# Fitting a nanobody to an MmcQ family protein

A protein surface that mixes oily and charged side chains poses a double problem: a binder must cover the nonpolar groups while replacing the water it strips from the polar ones. The MmcQ family protein of Kingella kingae presents such a site, with aromatic, aliphatic and basic residues spread over its strands and loops. All structures and binding effects described here were inferred by computation, not observed in experiments.

Target sequence: MAGTTHRPTIWCIARIFVDKIPTYAVYRHSSNRKWFAIVMQIAGTQIGLDDVDNLAVVNVKLLPEWITQLSGQHGFAPAYHMNKKHWLSVRLDNTLPSSQIVDLLKTGFEQTR

Starting nanobody: QLQLQESGPGLVKPSETLSLTCTVSGGSVSSGFAIDSWIRQPPGKGLEWIGHILFGEYTNYNPSLKNRVTISVDTSKNQFSLKLSSVTAADTAVYYCAREENDDDYKISRGQGTLVTVSS

Structure prediction before any mutation:
């Protein structure tokens, strides 16, 4: 048994926003084990925020055109640990409405399978 | 081509700390979107997950090992390591390191395994 329960469904991610954001979690498609979302806690300086000590982000797998469209917009940052055309960091600190983040996760989940 | 190789003592005395190192070749232990794991197989039994470290930073451990596990990374040596404290004969197993990457493509690499025997 893995040390975390990595449920492959978007429902598990939506429940996290209702209950409590985990320190970290890796979310995988059940059909092929590929990752589609990674929740983690980071230092604010990791994404250019000098006045934030620690915040939650989710790295979301998206088609490159979505990443291009969203890059530079408030609430988004280049993928933490790497700047890849397949992943984008999204702040989970109420900068964006939870419904918007869930919709983006659903979009990435469906389009990057 | 990414390659993983376990190294460490093959014999450990009861109550001591089991210490193994996994050396990564053909890739970087500090690269993003990697999960580096330790797994073991006791003689005649199935595989047991010990723990992992994500991105060289975020650790998660098998709760059945009663917090005896530490996994760490040494980026200067391109290695990640396992320490399992207070070992008993039940910790005798073949130990494997593994790396899972999902940046562009999904990839799994595993070492050949190293037998560690806990005995007086």
């Amino acid at each position: 048994m893995a040390g975390t329960t990595h449920r492959p469904t978007i429902w598990c991610i939506a429940r996290i926003f209702v209950d409590k954001i985990p320190t970290y979690a890796v979310y995988r498609h059940s059909s092929n084990r590929k990752w589609f979302a990674i929740v983690m806690q980071i230092a604010g300086t990791q994404i250019g925020l000098d006045d934030v000590d620690n915040l939650a982000v989710v790295n979301v797998k998206l088609l490159p055109e979505w990443i291009t469209q969203l890059s530079g917009q408030h609430g988004f940052a280049p993928a933490y640990h790497m700047n890849k055309k397949h992943w984008l960091s999204v702040r989970l600190d109420n900068t964006l409405p939870s419904s918007q983040i869930v919709d983006l996760l659903k979009t990435g989940f469906e389009q990057t399978r | 081509q990414l390659q993983l190789q376990e190294s460490g003592p093959g014999l450990v005395k009861p109550s001591e700390t089991l210490s193994l190192t996994c050396t990564v070749s053909g890739g970087s232990v500090s690269s993003g979107f990697a999960i580096d794991s330790w797994i073991r197989q006791p003689p005649g039994k199935g595989l047991e997950w010990i723990g992992h470290i994500l991105f060289g930073e975020y650790t998660n451990y098998n709760p059945s090992l009663k917090n005896r596990v530490t996994i760490s990374v040494d980026t200067s040596k391109n290695q990640f390591s396992l320490k399992l404290s207070s070992v008993t004969a039940a910790d005798t197993a073949v130990y494997y390191c593994a790396r899972e990457e999902n940046d562009d493509d999904y990839k799994i690499s595993r070492g050949q395994g190293t037998l560690v025997t806990v005995s007086s």

Residues are numbered sequentially along each chain, not by an antibody scheme. Mutations were always in the nanobody, and each round began from the best design so far and was compared with it.

## Round 1: N60D, E100T and N102R

Nanobody Asn60 lay against target Tyr24 and made a backbone hydrogen bond to it. In CDR3, Glu100 formed a salt bridge with target Arg28, while Asn102 touched target Trp35 and hydrogen-bonded to its backbone. The triple mutant came out far behind in the prediction, with no reliable binding geometry. Losing an ion pair while adding arginine near basic residues may have contributed.

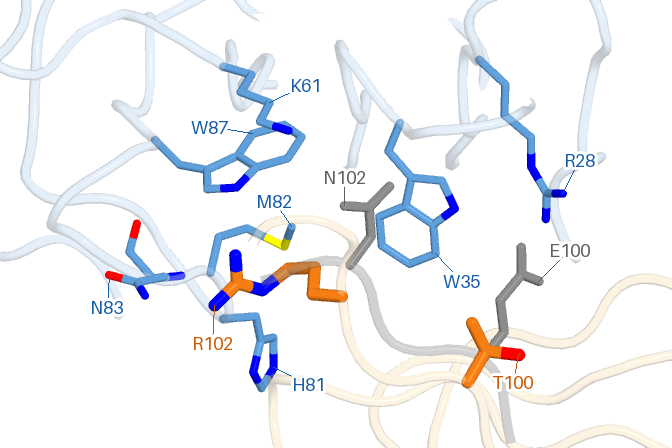
N102R and E100T near target Arg28 and Trp35, with old side chains gray, new ones orange and target residues blue. Throughout, dashed lines are the polar contacts of just the one model drawn; the discussion ignores those that don't recur across predictions.

## Round 2: F33Y and N60Y

Phe33 in CDR1 rested on target Met82, and Asn60 in CDR2 on target Tyr24. Two tyrosines left the prediction about level and were not kept. Tyr33 touched target Met82 and Asn83, while Tyr60 met Tyr24 without the backbone hydrogen bond. New contacts elsewhere brought no net advantage.

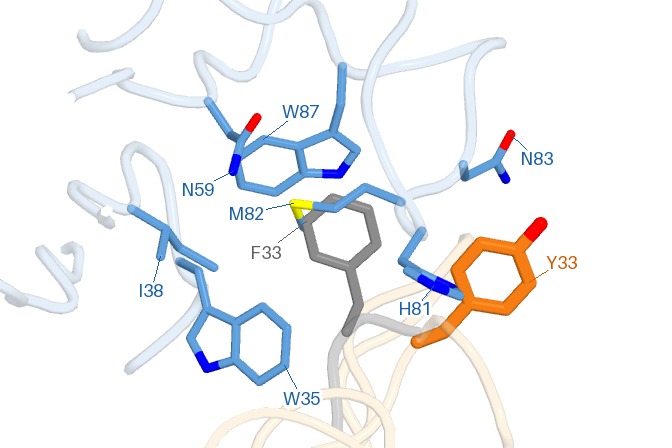
F33Y beside target Met82 and Asn83.

## Round 3: F55P and D104R

Phe55 in CDR2 lay against target Met40 and His81, whereas Asp104 in CDR3 only grazed target His86. Predicted stability hardly changed, and the starting design stayed. Pro55 made a backbone hydrogen bond to target Tyr24, and Arg104 remained peripheral. Nanobody Phe33 gained contacts with target Tyr24, Val26 and Met40, perhaps compensating for the missing ring.

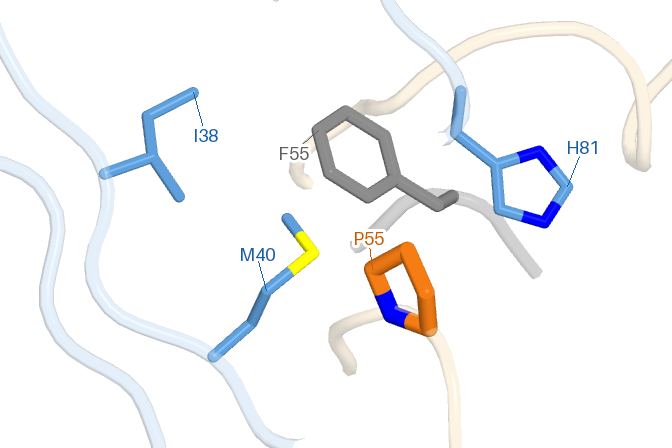
F55P with target Ile38, Met40 and His81.

## Round 4: H52P and N102V

His52 in CDR2 brushed target Tyr24, and Asn102 bonded to the backbone of target Trp35. The pair was predicted to destabilize the complex severely, and no dependable arrangement emerged. Proline may have distorted CDR2, and valine lacks a hydrogen-bonding side chain, but the effects could not be separated.

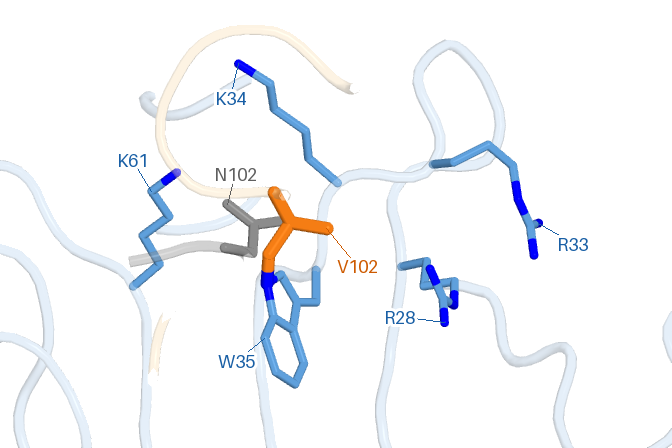
N102V near target Lys34 and Trp35.

## Round 5: Y58N and E100Q

Tyr58 in CDR2 leaned on target Tyr24 and hydrogen-bonded to the backbone of target Gln41, while Glu100 paired with target Arg28. In the prediction this variant fell far behind, and its placement was uncertain. Asparagine probably lacked the reach of tyrosine, and glutamine preserved the shape of glutamate without its charge.

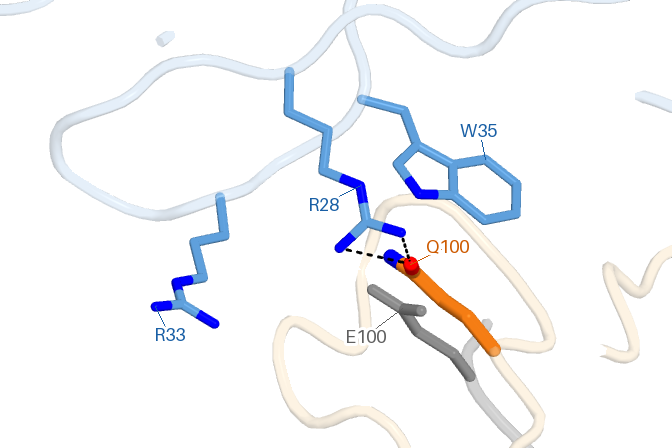
E100Q with target Arg28, Arg33 and Trp35.

## Round 6: E57R and N60Y

In CDR2, Glu57 hydrogen-bonded to target Tyr80 and Asn60 engaged target Tyr24. The variant came out roughly even in the prediction and was set aside. Arg57 lay against target His81 and hydrogen-bonded to it, while Tyr60 stayed on Tyr24. Exchanging one polar partner for another may explain why the charge reversal was tolerated.

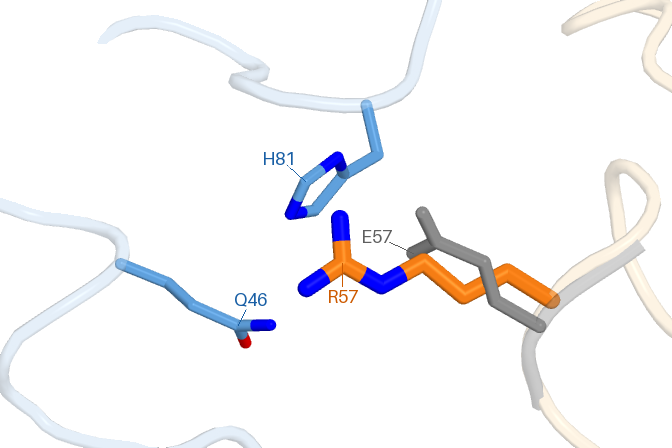
E57R near target Gln46 and His81, with the old binder laid onto the new pose.

## Round 7: E57V and E100Q

These mutations replaced the acidic partners of target Tyr80 and Arg28, respectively. A large destabilization was predicted, without a trustworthy model of the complex. This round shared E100Q with round 5, suggesting that the charge at 100 mattered, although valine at 57 could also have been costly.

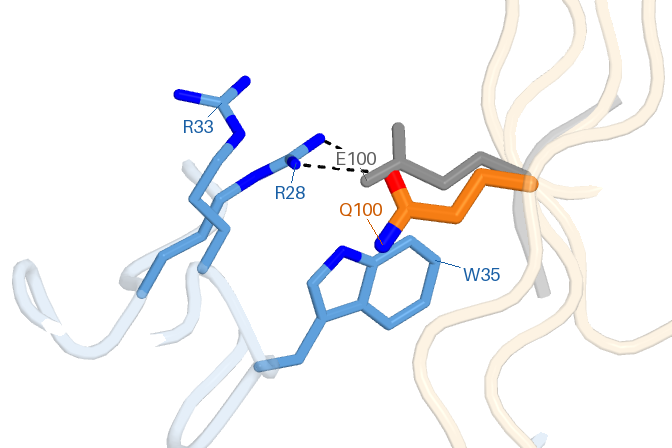
E100Q beside target Arg28 and Trp35.

## Round 8: F33Y and E100R

Phe33 touched target Met82, and Glu100 countered the charge of target Arg28. The mutant finished far behind in the prediction and could not be placed with confidence. Because F33Y had been tolerated in round 2, the likelier cause was Arg100, which would set one positive charge against another.

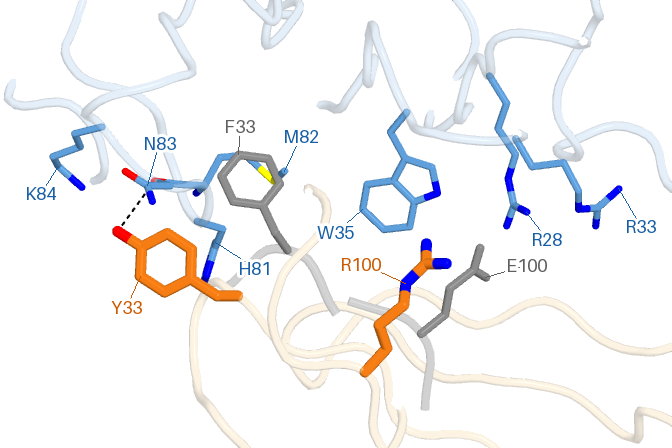
F33Y and E100R with target Arg28, Trp35 and Met82.

## Round 9: T59V, N60Q and E100I

Thr59 in CDR2 skimmed target Tyr24, Asn60 bonded to that residue, and Glu100 held target Arg28. Together the mutations were predicted to destabilize the complex greatly. No clear binding mode remained. Isoleucine cannot form the salt bridge, a plausible explanation that left the CDR2 mutations unjudged.

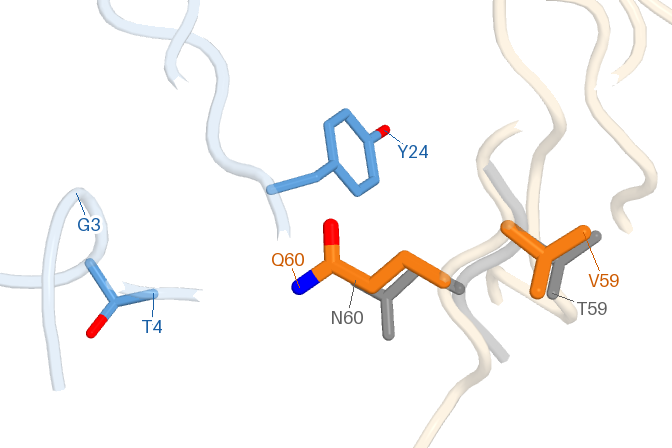
N60Q and T59V near target Gly3, Thr4 and Tyr24.

## Round 10: N102T and D103Y

Asn102 engaged target Trp35, while its neighbor Asp103 lightly touched target Met82, His86 and Trp87. The variant came out behind in the prediction, with its contacts unresolved. A branched residue followed by a bulky ring may have fitted this stretch of CDR3 poorly.

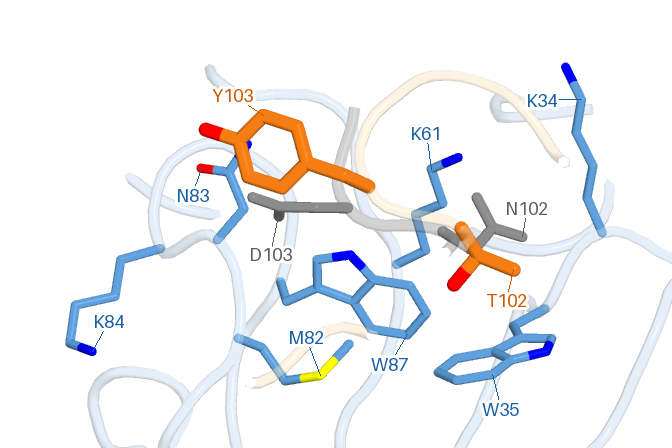
N102T and D103Y among target Trp35, Met82 and Trp87.

## Round 11: F33V and E100W

Phe33 covered target Met82, and Glu100 paired with target Arg28. The prediction put their replacements far behind and offered no credible geometry. Tryptophan added bulk, but similar setbacks with smaller residues at 100 made the missing carboxylate the simpler explanation.

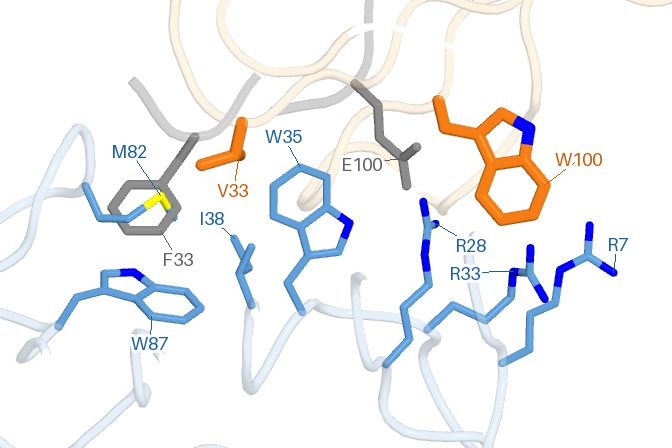
F33V and E100W with target Arg28, Trp35 and Met82.

## Round 12: F33S and Y61L

Phe33 sat on target Met82, whereas Tyr61 in CDR2 had no persistent target contact. These mutations were predicted to stabilize the complex, and both were carried forward. Ser33 only grazed the target, and Leu61 had no steady partner. Elsewhere, nanobody His52, Leu54 and Tyr58 gained packing against target Tyr24, Ile38 and Tyr80, respectively. A smaller residue at 33 may have let CDR2 settle closer, though an indirect effect of Leu61 was also possible.

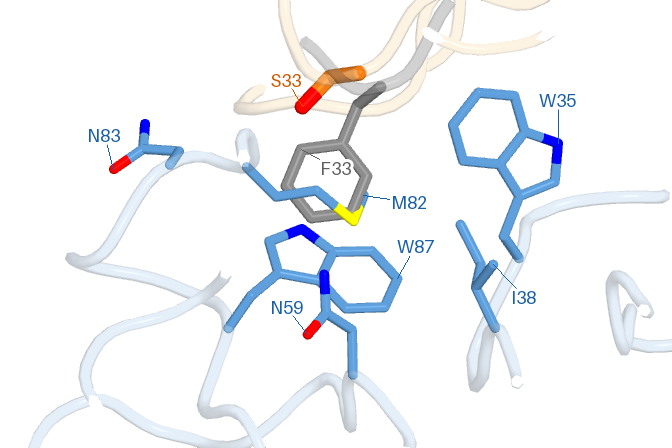
F33S near target Trp35, Met82 and Asn83.

## Round 13: E100L and N102S

In the best design so far, Glu100 touched target Trp35 as well as pairing with Arg28, and Asn102 still bonded to the Trp35 backbone. The double mutant trailed far behind in the prediction and had no well-defined position. Leucine could offer nonpolar surface to the tryptophan, but probably could not make up for the ion pair.

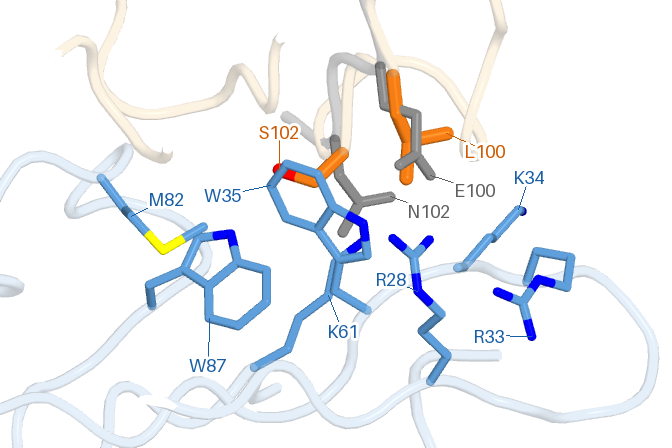
N102S and E100L near target Arg28 and Trp35, with the variant laid onto the earlier design's pose.

## Round 14: F55H and Y58I

Phe55 contacted target Met40, His81 and Met82. Tyr58 lay among target Tyr24, Met40 and Tyr80 and bonded to the Gln41 backbone. Replacing both was predicted to destabilize the complex sharply, leaving no reliable structure. Since Phe55 had been dispensable in round 3, suspicion fell more on the loss of Tyr58, whose ring and hydroxyl suited this mixed patch.

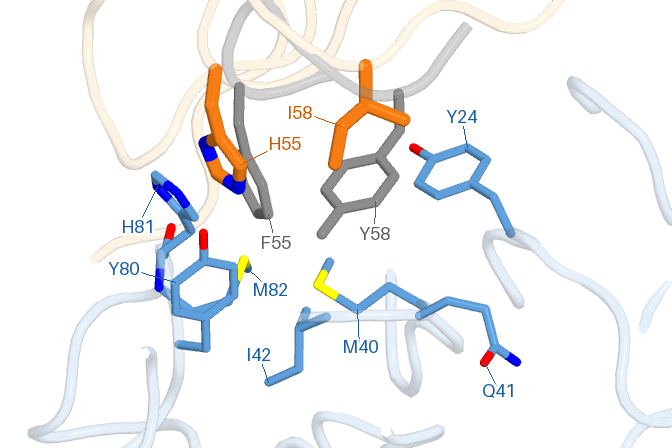
F55H and Y58I with target Tyr24, Met40, Gln41 and His81.

## Round 15: I35M, D103G and K107S

Ile35 in CDR1 touched target Val26 and Trp35. In CDR3, Asp103 now hydrogen-bonded to target Asn83, and Lys107 had no lasting contact. The variant came out ahead in the prediction and became the best design so far.

Met35 kept both nonpolar partners, Gly103 made only glancing contacts, and Ser107 made no steady ones. Nanobody Leu54 reached target Trp35, and Asn102 gained a backbone hydrogen bond to target Trp87. A pliable methionine and a more flexible loop may have improved the fit, but no mutation could be credited alone.

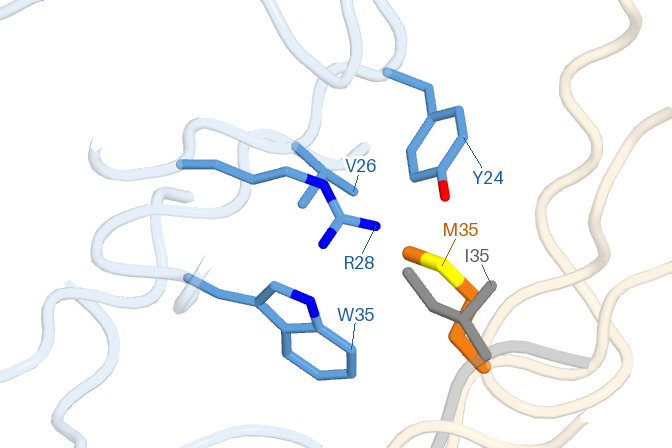
I35M beside target Val26 and Trp35.

## Round 16: S33F and M35E

Ser33 brushed target His81 and Met82, while Met35 rested on target Val26 and Trp35. The prediction placed this pair far behind. The nanobody shifted, with Glu35 forming a salt bridge to target Arg28 and a hydrogen bond to target Tyr24, and Phe33 scarcely reaching target Trp35. Contacts with target Ile38, His86 and Trp87 were lost. The new polar bonds apparently did not repay the displacement or the cost of putting a charge on a nonpolar patch.

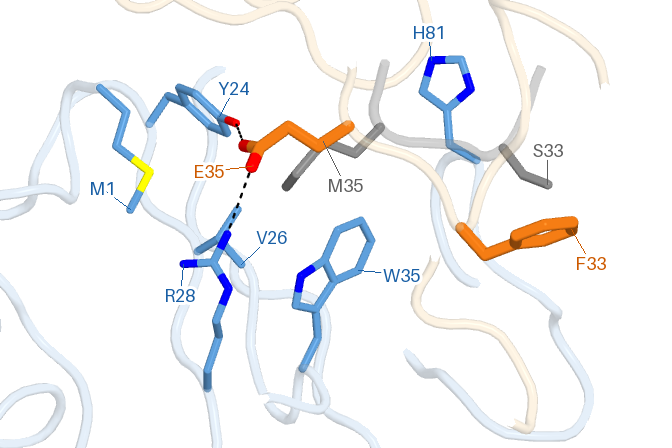
M35E and S33F with target Tyr24, Val26, Arg28 and Trp35.

## Round 17: T59P and N60D

Thr59 lightly touched target Tyr24, while Asn60 lay on that ring and hydrogen-bonded to target Thr4. Strong destabilization was predicted. Both new residues stayed near Tyr24, but the Thr4 bond vanished, and nanobody His52 and Leu54 lost their packing on target Tyr24 and Ile38. Proline may have strained CDR2, or aspartate may have been costly to desolvate.

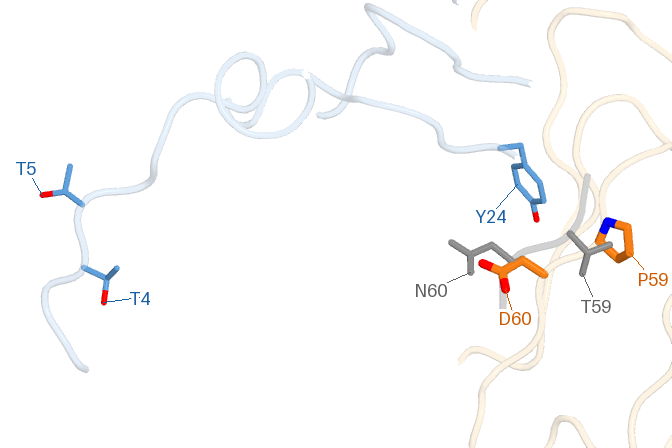
N60D and T59P near target Thr4 and Tyr24.

## Round 18: D105E and Y106R

In CDR3, Asp105 had no regular partner and Tyr106 lay against target Lys34. The mutant moved ahead in the prediction, and both mutations were kept.

Glu105 reached target Arg33. Nanobody Glu100 gained a hydrogen bond to target Trp35, and Gly103 bonded to Trp35 backbone to backbone as Asn102 released it. Arg106 sat near the like charge of target Lys34, a contact that did not explain the gain. The rearranged loop may have outweighed that repulsion.

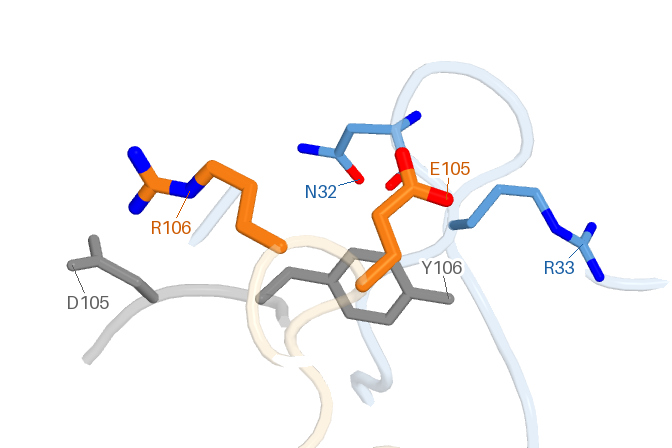
Y106R and D105E near target Asn32 and Arg33, with the old binder laid onto the new pose.

## Round 19: G32Y and S33G

In CDR1, Gly32 made a backbone hydrogen bond to target His81, and Ser33 touched target Met82. This variant came out behind in the prediction and was dropped. Tyr32 lay on His81 and Gly33 bonded to its backbone, but nanobody Met35 left target Val26, and Glu100 and Gly103 lost their hydrogen bonds to target Trp35. Local gains seemed to come at the expense of the central contacts.

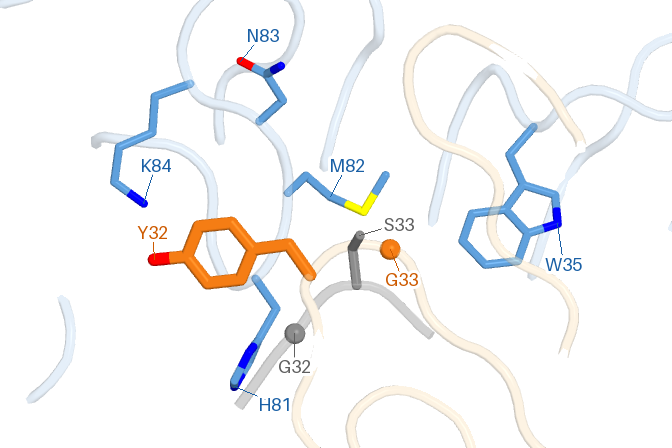
S33G and G32Y beside target His81 and Met82.

## What the predictions favor

The best design overall came from round 18 and carried F33S, I35M, Y61L, D103G, D105E, Y106R and K107S. It stood far ahead of the start in the prediction, with a confidently modelled interface.

Final nanobody: QLQLQESGPGLVKPSETLSLTCTVSGGSVSSGSAMDSWIRQPPGKGLEWIGHILFGEYTNLNPSLKNRVTISVDTSKNQFSLKLSSVTAADTAVYYCAREENGDERSISRGQGTLVTVSS

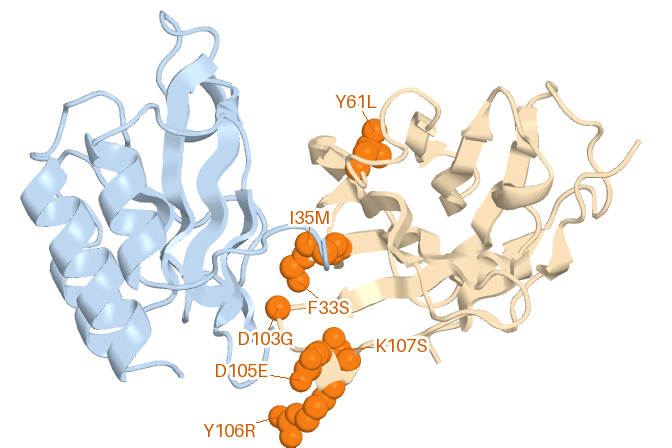
The whole final complex, with the target pale blue, the binder pale orange and side chains that differ from the start as orange spheres.

The predictions most consistently favored glutamate at binder position 100, facing target Arg28 and Trp35. Every variant lacking it fell far behind, although each also carried other mutations. They likewise favored Tyr58, with its ring among target Tyr24, Met40 and Tyr80 and a hydrogen bond to the Gln41 backbone. Nonpolar residues at binder positions 35 and 54 covered target Val26, Trp35 and Ile38.

Around this core, the preferred combinations had small residues at binder positions 32, 33 and 103, where the backbone could supply hydrogen bonds to target His81 and Trp35. Binder positions 55, 57 and 60 tolerated some substitutions without predicted benefit.

The modelled results argued against removing the charge at 100 or the tyrosine at 58. They also disfavored combinations that replaced Asn102, put an acid at 35 or 60, or introduced proline at 52 or 59. Added contacts alone were a poor guide, because their predicted value depended on how the rest of the interface settled around them.